Reading a Protein Interface One Substitution at a Time

The target is a DUF1795 domain-containing protein from Yersiniaceae, and the sequence shown may be one domain of a longer protein. The binder is a small helical protein of 87 residues. Every structure and every change in binding described here is a computational model's prediction, not a laboratory observation.

Target sequence: MMDYRIQEATFPFPGEEWVDSSMNIIKHPETHTSLIVTRGKIPLTRTFKEELEFQWQQLAPLVEQLKSEPQQRVRLTQAPTVYAVETISQFIRAENTHYQRQLAIEHPDGKSMLILTYTAMQPFSVEEDQYWQQVKNTLTFTV

Starting binder sequence: GTLREDENSPLSDMLSKLRIFLILYYSSPDEEDREKLAIEFIALILAKYAKKGDEDAIEFAQEIVDNYLSKDVVVNVNGKIYEFKKQ

Modelled complex:
Amino acid sequence: MMDYRIQEATFPFPGEEWVDSSMNIIKHPETHTSLIVTRGKIPLTRTFKEELEFQWQQLAPLVEQLKSEPQQRVRLTQAPTVYAVETISQFIRAENTHYQRQLAIEHPDGKSMLILTYTAMQPFSVEEDQYWQQVKNTLTFTV
Amino acid sequence: GTLREDENSPLSDMLSKLRIFLILYYSSPDEEDREKLAIEFIALILAKYAKKGDEDAIEFAQEIVDNYLSKDVVVNVNGKIYEFKKQ
């Protein structure tokens, strides 16, 4: 029986066949910078890379002036064998420019993905850039 | 399981699109924009998947209305009118 841990509490996970589809939504109340964690299965019809490309295609019709840098492979310092890519982008929605960095990770189980999306309403500050680098340097997977 | 075996299933694609919508929705600083985004997302889902006889897209859109909008919604997609009541 595995324990399930959230920010406030720990309780038993309901069973091995249950799937955790939760999101983590972390927002700064003054700057509106956000870190959003999403997780999910990679569809059987697609590889990790194909699913990520599919998701990027879905962003374009919902935003204006989408600009993205090419995906870059990222080495996670504390999990160097894990496949991860980063995309740096910006786009406009409702007259706000969103500055975004997305770290997309193929979970070690090979069947799911973990995506960290870091979004700011202004160009990222030095402190925000340092935080993002710290995420890549310290991220580890729970056992 | 509960998922369709057909990998070309509209439901699988709609769930992948949902993830992108949720990232945008929750990163938005503005409640009015979040509602507009939800309506735009519904319109995209209906335009892509709500062909004659495709109840999954209608049900999926209803779930978006129920979870992310504050009121009843009417959307016009390619001349067809869809009405959803907030539950």

The site on the target combines a greasy patch with a scatter of charges. Target residues L59, L62, V63 and F91 form the nonpolar part, with F54 nearby. Around them lie the basic residues K27, R46 and R93 and the acidic residue E51, while H32, I36, T38 and T117 line the strand side. The starting binder meets this surface mainly with its second and third helices. On helix 2, binder D13 forms a salt bridge with target R46, and binder L24 packs against the greasy patch. On helix 3, binder L37 and L44 cover target L62, while binder D33 and E40 both form salt bridges with target R93. Each variant below is compared with the current lead, which at first is this starting design.

The first variant carries two substitutions, P29→M in the loop after helix 2 and E40→Y on helix 3. Compared with the current lead, the pair is predicted to produce much looser binding. In the lead, binder P29 rests on target H32 and M121, and binder E40 pairs with target R93. The model no longer places the variant on the target with any confidence, so its new contacts cannot be read. Losing the negative charge opposite R93 may contribute, but the two substitutions are not separated here. The starting design remains the lead.

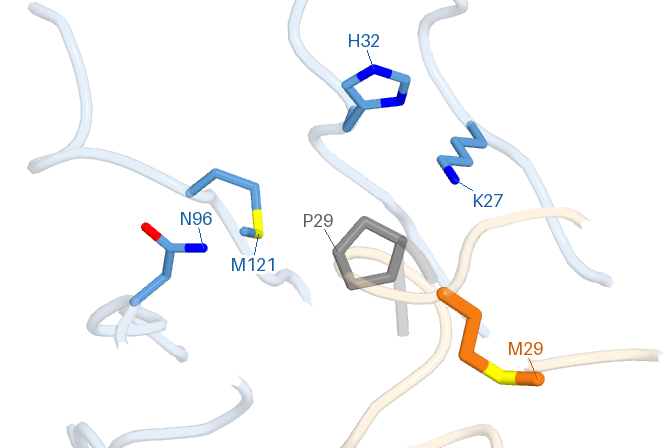
P29→M in the binder, with the old side chain gray, the new one orange, and target residues K27, H32, N96 and M121 blue. Each close-up shows one of several predicted models, with close polar atoms joined by dashes; only those that persist from model to model count as bonds in the text.

The next variant combines I20→V on helix 2, P29→E in the loop and N67→E on helix 4. The short version: likely better binding, as the model predicts it. Binder V20 keeps the contacts of I20 with target Q55, Q58 and L59. Binder E29 still touches target H32, now also hydrogen-bonds to it, and forms a salt bridge with target K27. Position 67 has no steady contact with the target before or after. The new charge pairing at E29 is a plausible source of the gain, though no single substitution can be credited. All three are carried forward in the new lead.

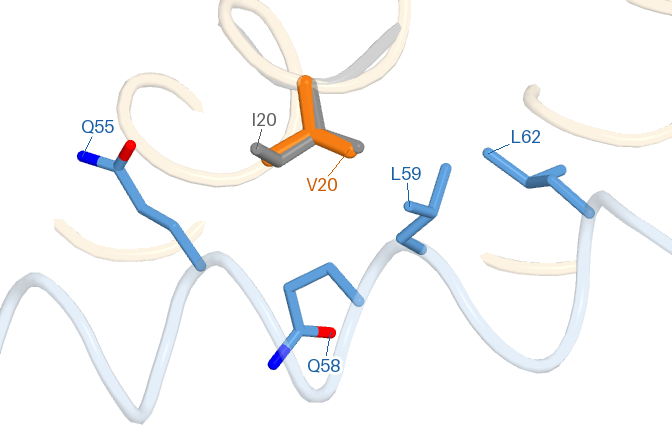
I20→V in the binder, shown with target residues Q55, Q58, L59 and L62.

A single substitution follows, L37→P, in the middle of helix 3. The interface with the target is predicted to be far less stable than before. Binder L37 packs on target L62 and R93 in the lead, but the variant has no reliable predicted placement. Proline cannot supply the usual backbone hydrogen bond within a helix, so a disturbed helix 3 is a likely reason. The lead is unchanged.

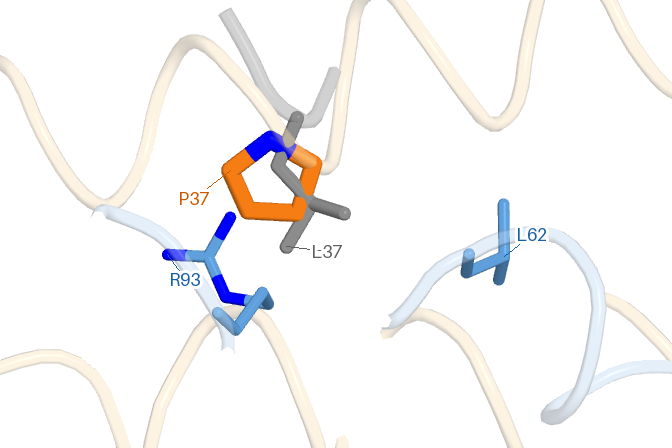
L37→P in the binder, shown with target residues L62 and R93.

Next comes D13→Y, near the start of helix 2. In the binder, this substitution is predicted to produce much looser binding than the current lead. Binder D13 makes a salt bridge with target R46 and also packs on target F54. Tyrosine keeps the contact with F54 but carries no charge to pair with R46, and that loss probably matters more than any added aromatic surface. The lead stays as it was.

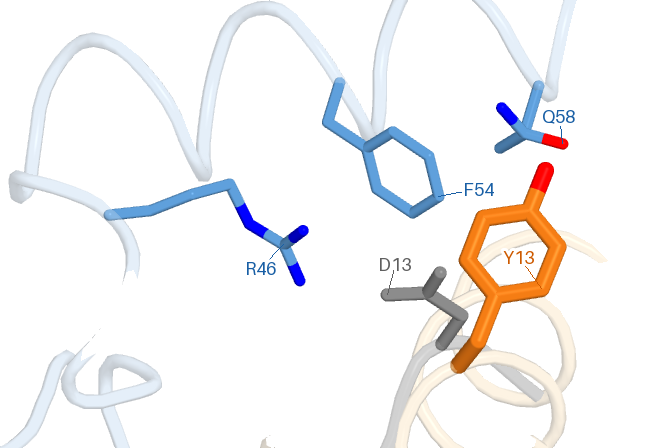
D13→Y in the binder, shown with target residues R46, F54 and Q58.

Two charged positions change together in the next variant, E29→R in the loop and D33→H at the beginning of helix 3. The short version: likely much worse binding, by prediction. Binder R29 still lies against target H32 but gives up the salt bridge with target K27, placing positive charge near positive charge. Binder H33 keeps its contact with target A94 and loses both the packing and the salt bridge that D33 makes with target R93. Two lost charge pairs fit the result, without showing which counts for more. Neither substitution is kept.

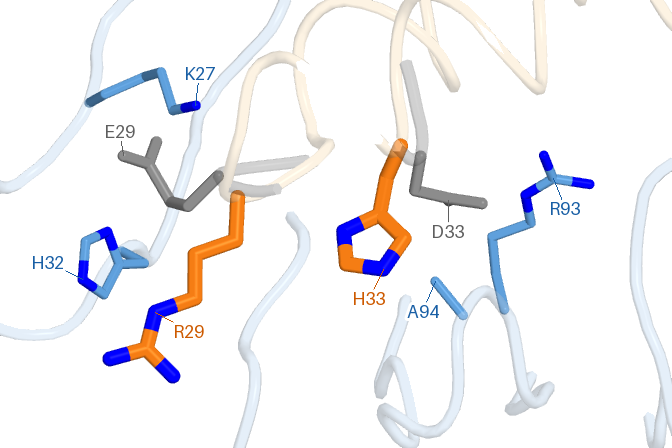
E29→R and D33→H in the binder, shown with target residues K27, H32, R93 and A94.

The following variant joins S12→Q and I23→V, both on helix 2. The interface with the target is predicted to be more stable than before. The longer Q12 packs on target P43, which S12 scarcely reaches. Binder V23, slightly smaller than isoleucine, keeps its contact with target T117 and exchanges T38 for I36. The extra reach of Q12 may help, but the pair was tested only together. Both substitutions enter the lead.

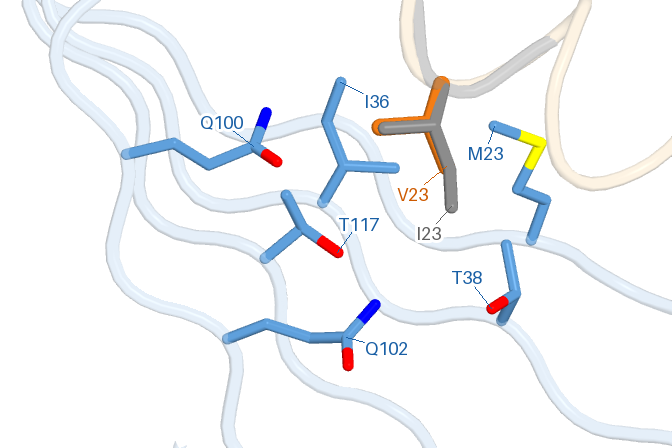
I23→V in the binder, shown with target residues M23, I36, T38, Q100, Q102 and T117.

Three substitutions come next: L3→W on helix 1, N8→E in a loop and S16→T on helix 2. Together in the binder, they are predicted to produce much looser binding than the current lead. Binder W3 has no steady contact with the target, and E8 makes only marginal ones. Binder T16 keeps the hydrogen bond to target E51 and the packing on F54, and adds contact with Q55. Nearby, however, binder R19 loses its salt bridge with target E51, and K17 no longer packs on F54. Crowding by the larger threonine is possible, but the contacts do not settle which substitution does the harm. The lead does not change.

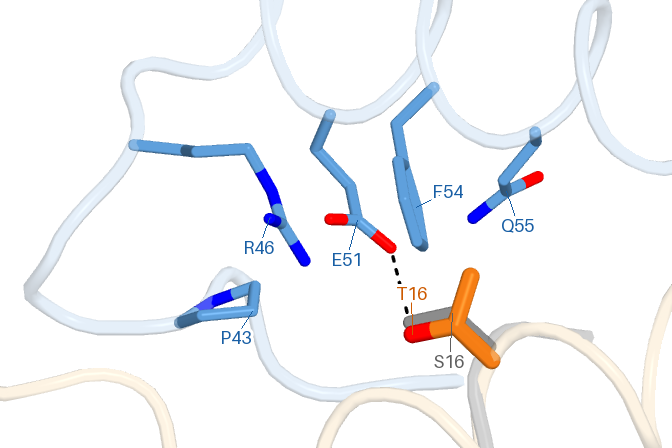
S16→T in the binder, shown with target residues P43, R46, E51, F54 and Q55.

The next variant pairs D13→Y on helix 2 with E29→H in the loop. The short version: predicted binding is likely much worse. Both positions lose a salt bridge, D13 with target R46 and E29 with target K27. Binder Y13 still packs on target F54, while H29 packs on H32 and M121. As with D13→Y alone, retained packing does not appear to make up for missing negative charge. The share due to H29 remains unknown, and the lead is kept.

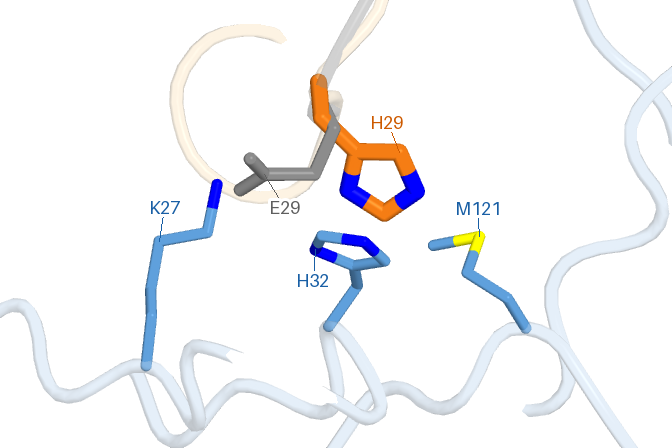
E29→H in the binder, shown with target residues K27, H32 and M121.

Another three substitutions sit on helix 2: Q12→N, F21→I and L24→I. The interface with the target is predicted to be far less stable than before. Binder N12 still packs on target P43, and position 21 only grazes target L62 in either form. The clearest change is at position 24, where isoleucine loses contact with target V63 and F91 while packing on L59, L62 and R93. Isoleucine is as greasy as leucine but differently shaped, so a poorer fit in this patch is a reasonable inference, not an isolated result. The lead stands.

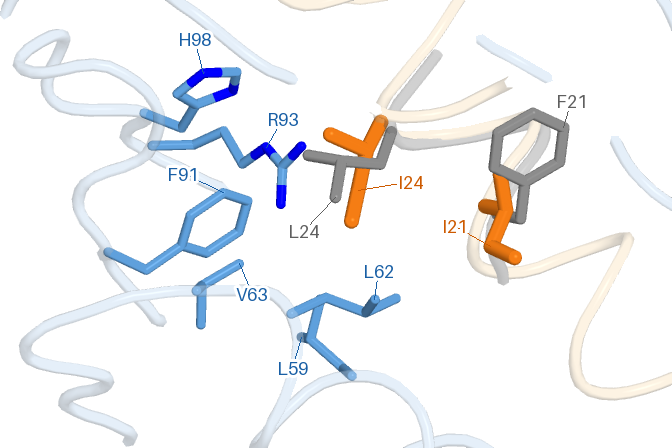
L24→I and F21→I in the binder, shown with target residues L59, L62, V63, F91, R93 and H98.

The next variant brings together S16→L and Y26→F on helix 2 with L37→E on helix 3. In the binder, the trio is predicted to produce much looser binding than the current lead. The lead has S16 hydrogen-bonded to target E51, Y26 packed on M23 and I25, and L37 packed on L62 and R93. No dependable placement is predicted for the variant, so these contacts cannot be traced. Putting a charge at L37, against the nonpolar L62, is one likely problem among three changes. None is adopted.

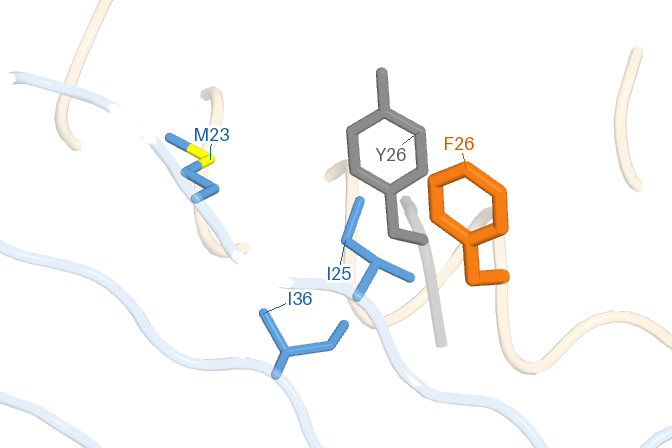
Y26→F in the binder, shown with target residues M23, I25 and I36.

L44→A, toward the end of helix 3, is tested alone. The short version: likely worse binding, in the model's estimate. Binder L44 packs on target P61 and L62, whereas the much smaller alanine has no steady contact with the target. Lost nonpolar surface is the simplest explanation. The lead retains L44.

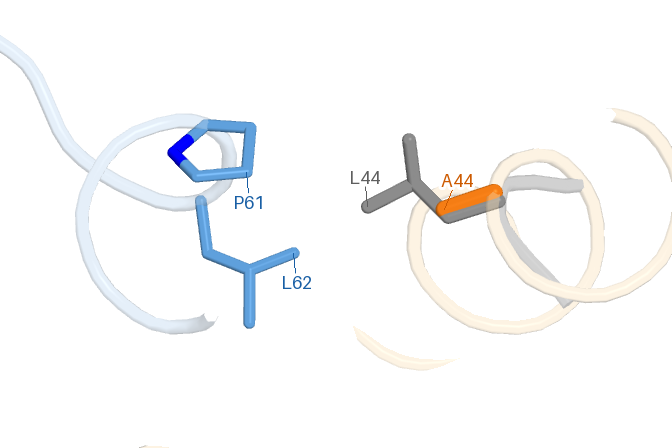
L44→A in the binder, shown with target residues P61 and L62.

T2→L changes a residue on helix 1. The interface with the target is predicted to be about as stable as before. Neither side chain has a steady contact with the target, which fits the small effect. Elsewhere, binder R19 exchanges its salt bridge with target E51 for a hydrogen bond to the backbone of target R39. The substitution is not carried forward.

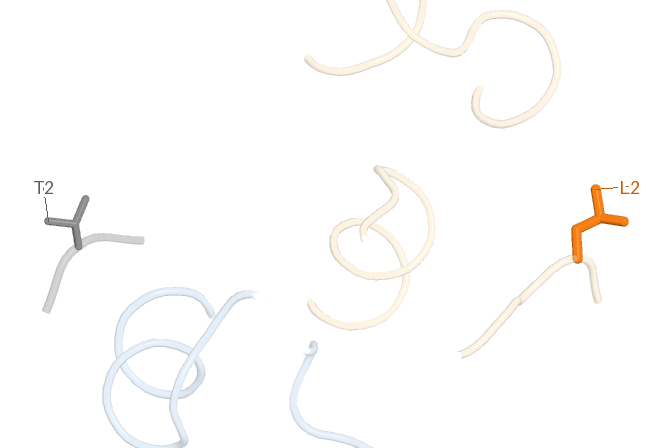
T2→L in the binder, with the old binder laid onto the new pose and no target residue close enough to be drawn.

At the loop position, E29→F is now tested alone. In the binder, it is predicted to produce looser binding than the current lead. Binder F29 packs on target H32, N96 and M121, a wider set of neighbors than E29 has, but it cannot form the salt bridge with target K27. The lost charge pair probably outweighs the added packing. The lead keeps E29.

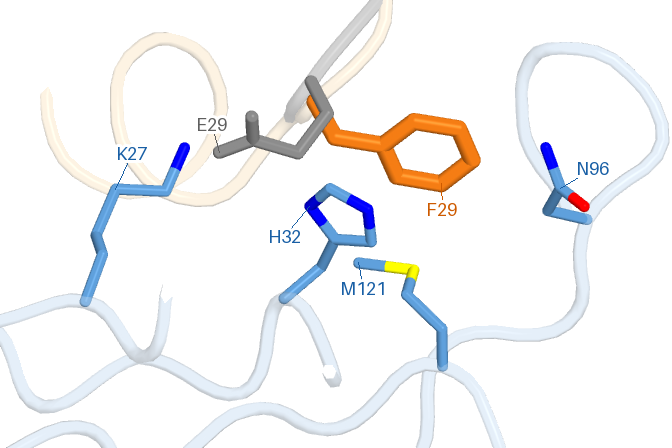
E29→F in the binder, shown with target residues K27, H32, N96 and M121.

K17→A shortens a side chain on helix 2. The short version: likely better binding, again as a prediction. Binder K17 packs on target F54 and Q58 and hydrogen-bonds to Q58, while A17 retains only packing on Q58. The salt bridge between binder R19 and target E51 also disappears. The contact list therefore does not explain the gain; relief from holding a long, charged side chain beside F54 is only a possibility. K17→A joins the lead.

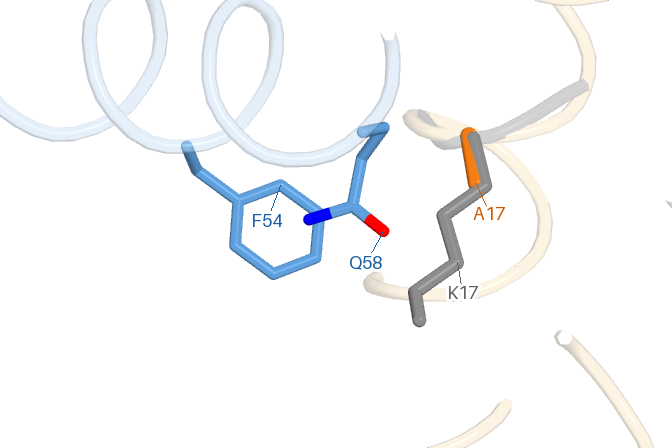
K17→A in the binder, shown with target residues F54 and Q58.

E40→Y, on helix 3, is next tested by itself. The interface with the target is predicted to be less stable than before. Binder Y40 packs on target L62 but gives up the salt bridge that E40 makes with target R93. Binder D33 and L37 also stop packing on R93. Loss of the negative charge is the likely reason, and the lead keeps E40.

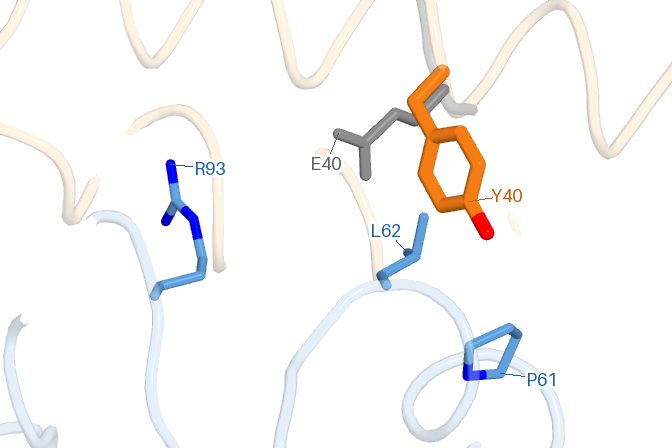
E40→Y in the binder, shown with target residues P61, L62 and R93.

The next variant pairs E29→R in the loop with K48→R near the end of helix 3. Together in the binder, they are predicted to produce binding equivalent to the current lead. Binder R48 keeps the hydrogen bond that K48 makes to target Q58. Binder R29 loses the salt bridge with target K27 but packs on H32, N96 and M121. The broader packing may offset the lost charge pair, though the two substitutions are not separated. Neither is carried forward.

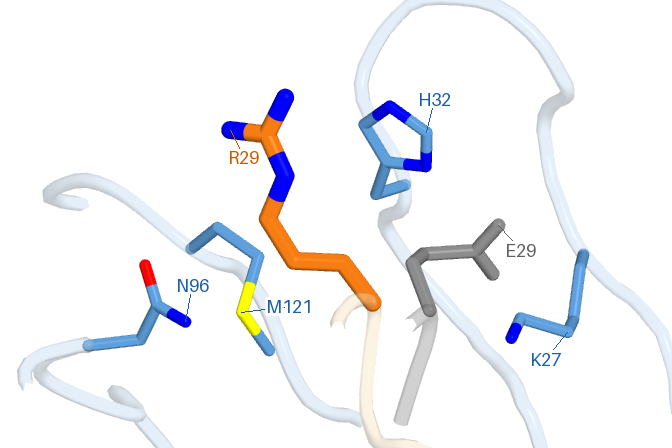
E29→R in the binder, shown with target residues K27, H32, N96 and M121.

K36→E reverses a charge on helix 3. The short version: likely no change in predicted binding. Both the lysine and the glutamate lie at the margin of the interface, making only slight contact with target R93. That distance from the main contacts probably explains why even a reversed charge has little effect. The lead remains the same.

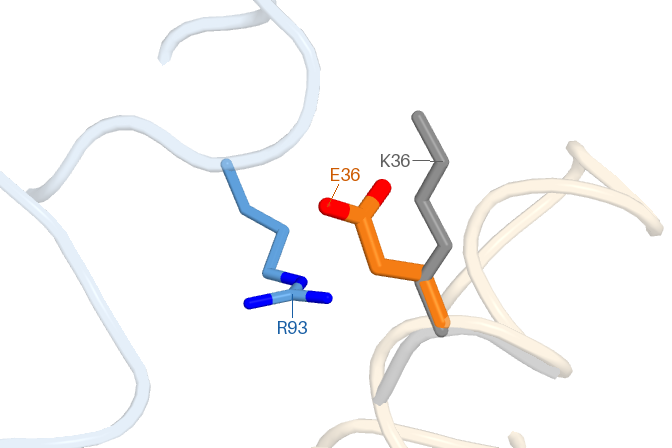
K36→E in the binder, shown with target residue R93.

V23→H on helix 2 is then combined with E40→Y on helix 3. The interface with the target is predicted to be far less stable than before. Binder H23 still touches target I36 and T117, and Y40 packs on L62 and hydrogen-bonds to the backbone of P61. The salt bridge between E40 and target R93 is lost. Against this same lead, E40→Y alone does less damage, which suggests that the more polar histidine adds a cost beside I36. The lead keeps both original residues.

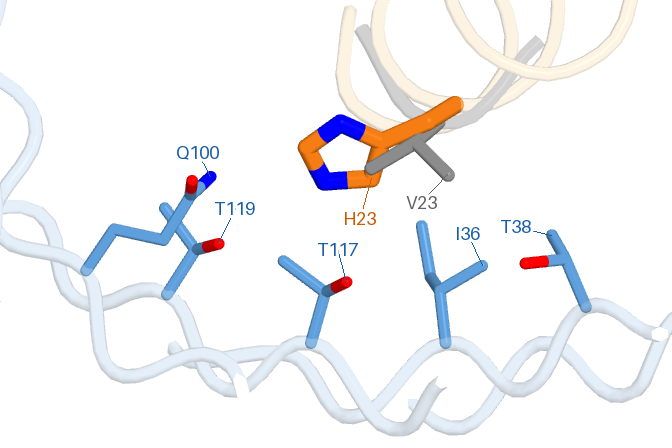
V23→H in the binder, shown with target residues I36, T38, Q100, T117 and T119.

One more variant changes two leucines, L24→Q on helix 2 and L37→I on helix 3. In the binder, the pair is predicted to produce much looser binding than the current lead. Binder Q24 holds on to target L59 but loses L62, V63 and F91, while I37 keeps R93 and loses L62. A polar side chain in a greasy patch is a likely part of the problem, although the pair does not isolate it. Neither substitution is adopted.

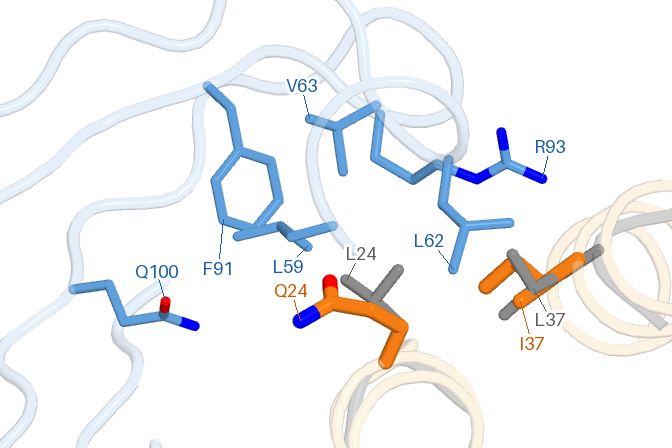
L24→Q and L37→I in the binder, shown with target residues L59, L62, V63, F91, R93 and Q100.

The overall best design is therefore the lead that gained K17→A. It also carries S12→Q, I20→V, I23→V, P29→E and N67→E, and its predicted binding is far better than that of the starting design.

Final binder sequence: GTLREDENSPLQDMLSALRVFLVLYYSSEDEEDREKLAIEFIALILAKYAKKGDEDAIEFAQEIVDEYLSKDVVVNVNGKIYEFKKQ

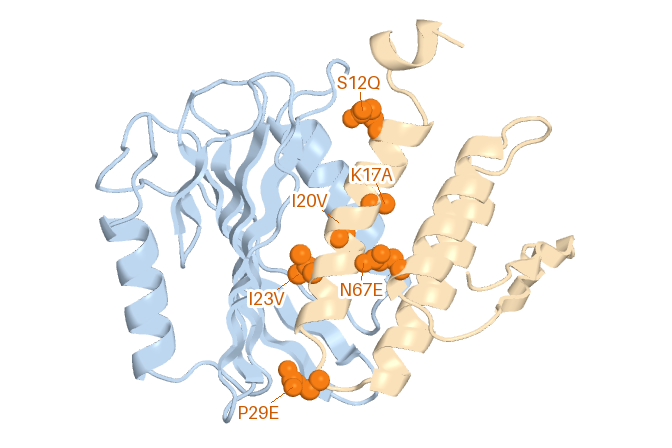
The whole final complex, with the target pale blue, the binder pale orange, and the side chains that differ from the start as orange spheres.

What this target wants from a binder, as far as the predictions show, is a greasy core ringed by well-placed negative charge. Binder positions 24, 37 and 44 carry the core, and leucine is favored at each. Shortening L44 alone weakens predicted binding, and proline at 37 is strongly disfavored. Isoleucine or a polar residue at 24 appears only in losing combinations, so the case there is suggestive.

Acidic side chains suit binder positions 13, 33 and 40, facing target R46 and R93. The evidence is direct for D13 and E40, but D33 was changed only alongside E29. At position 29, glutamate facing target K27 is favored over phenylalanine, yet arginine paired with K48→R is predicted to do equally well, so the preference is not absolute.

Along helix 2, small or modest side chains serve well: alanine at 17, and probably valine at 20 and 23, with glutamine at 12 reaching target P43. Positions 2 and 36 tolerate change and offer little leverage. The predictions favor avoiding three things: trading a salt bridge for aromatic surface, placing polar groups against the greasy patch, and putting proline within helix 3.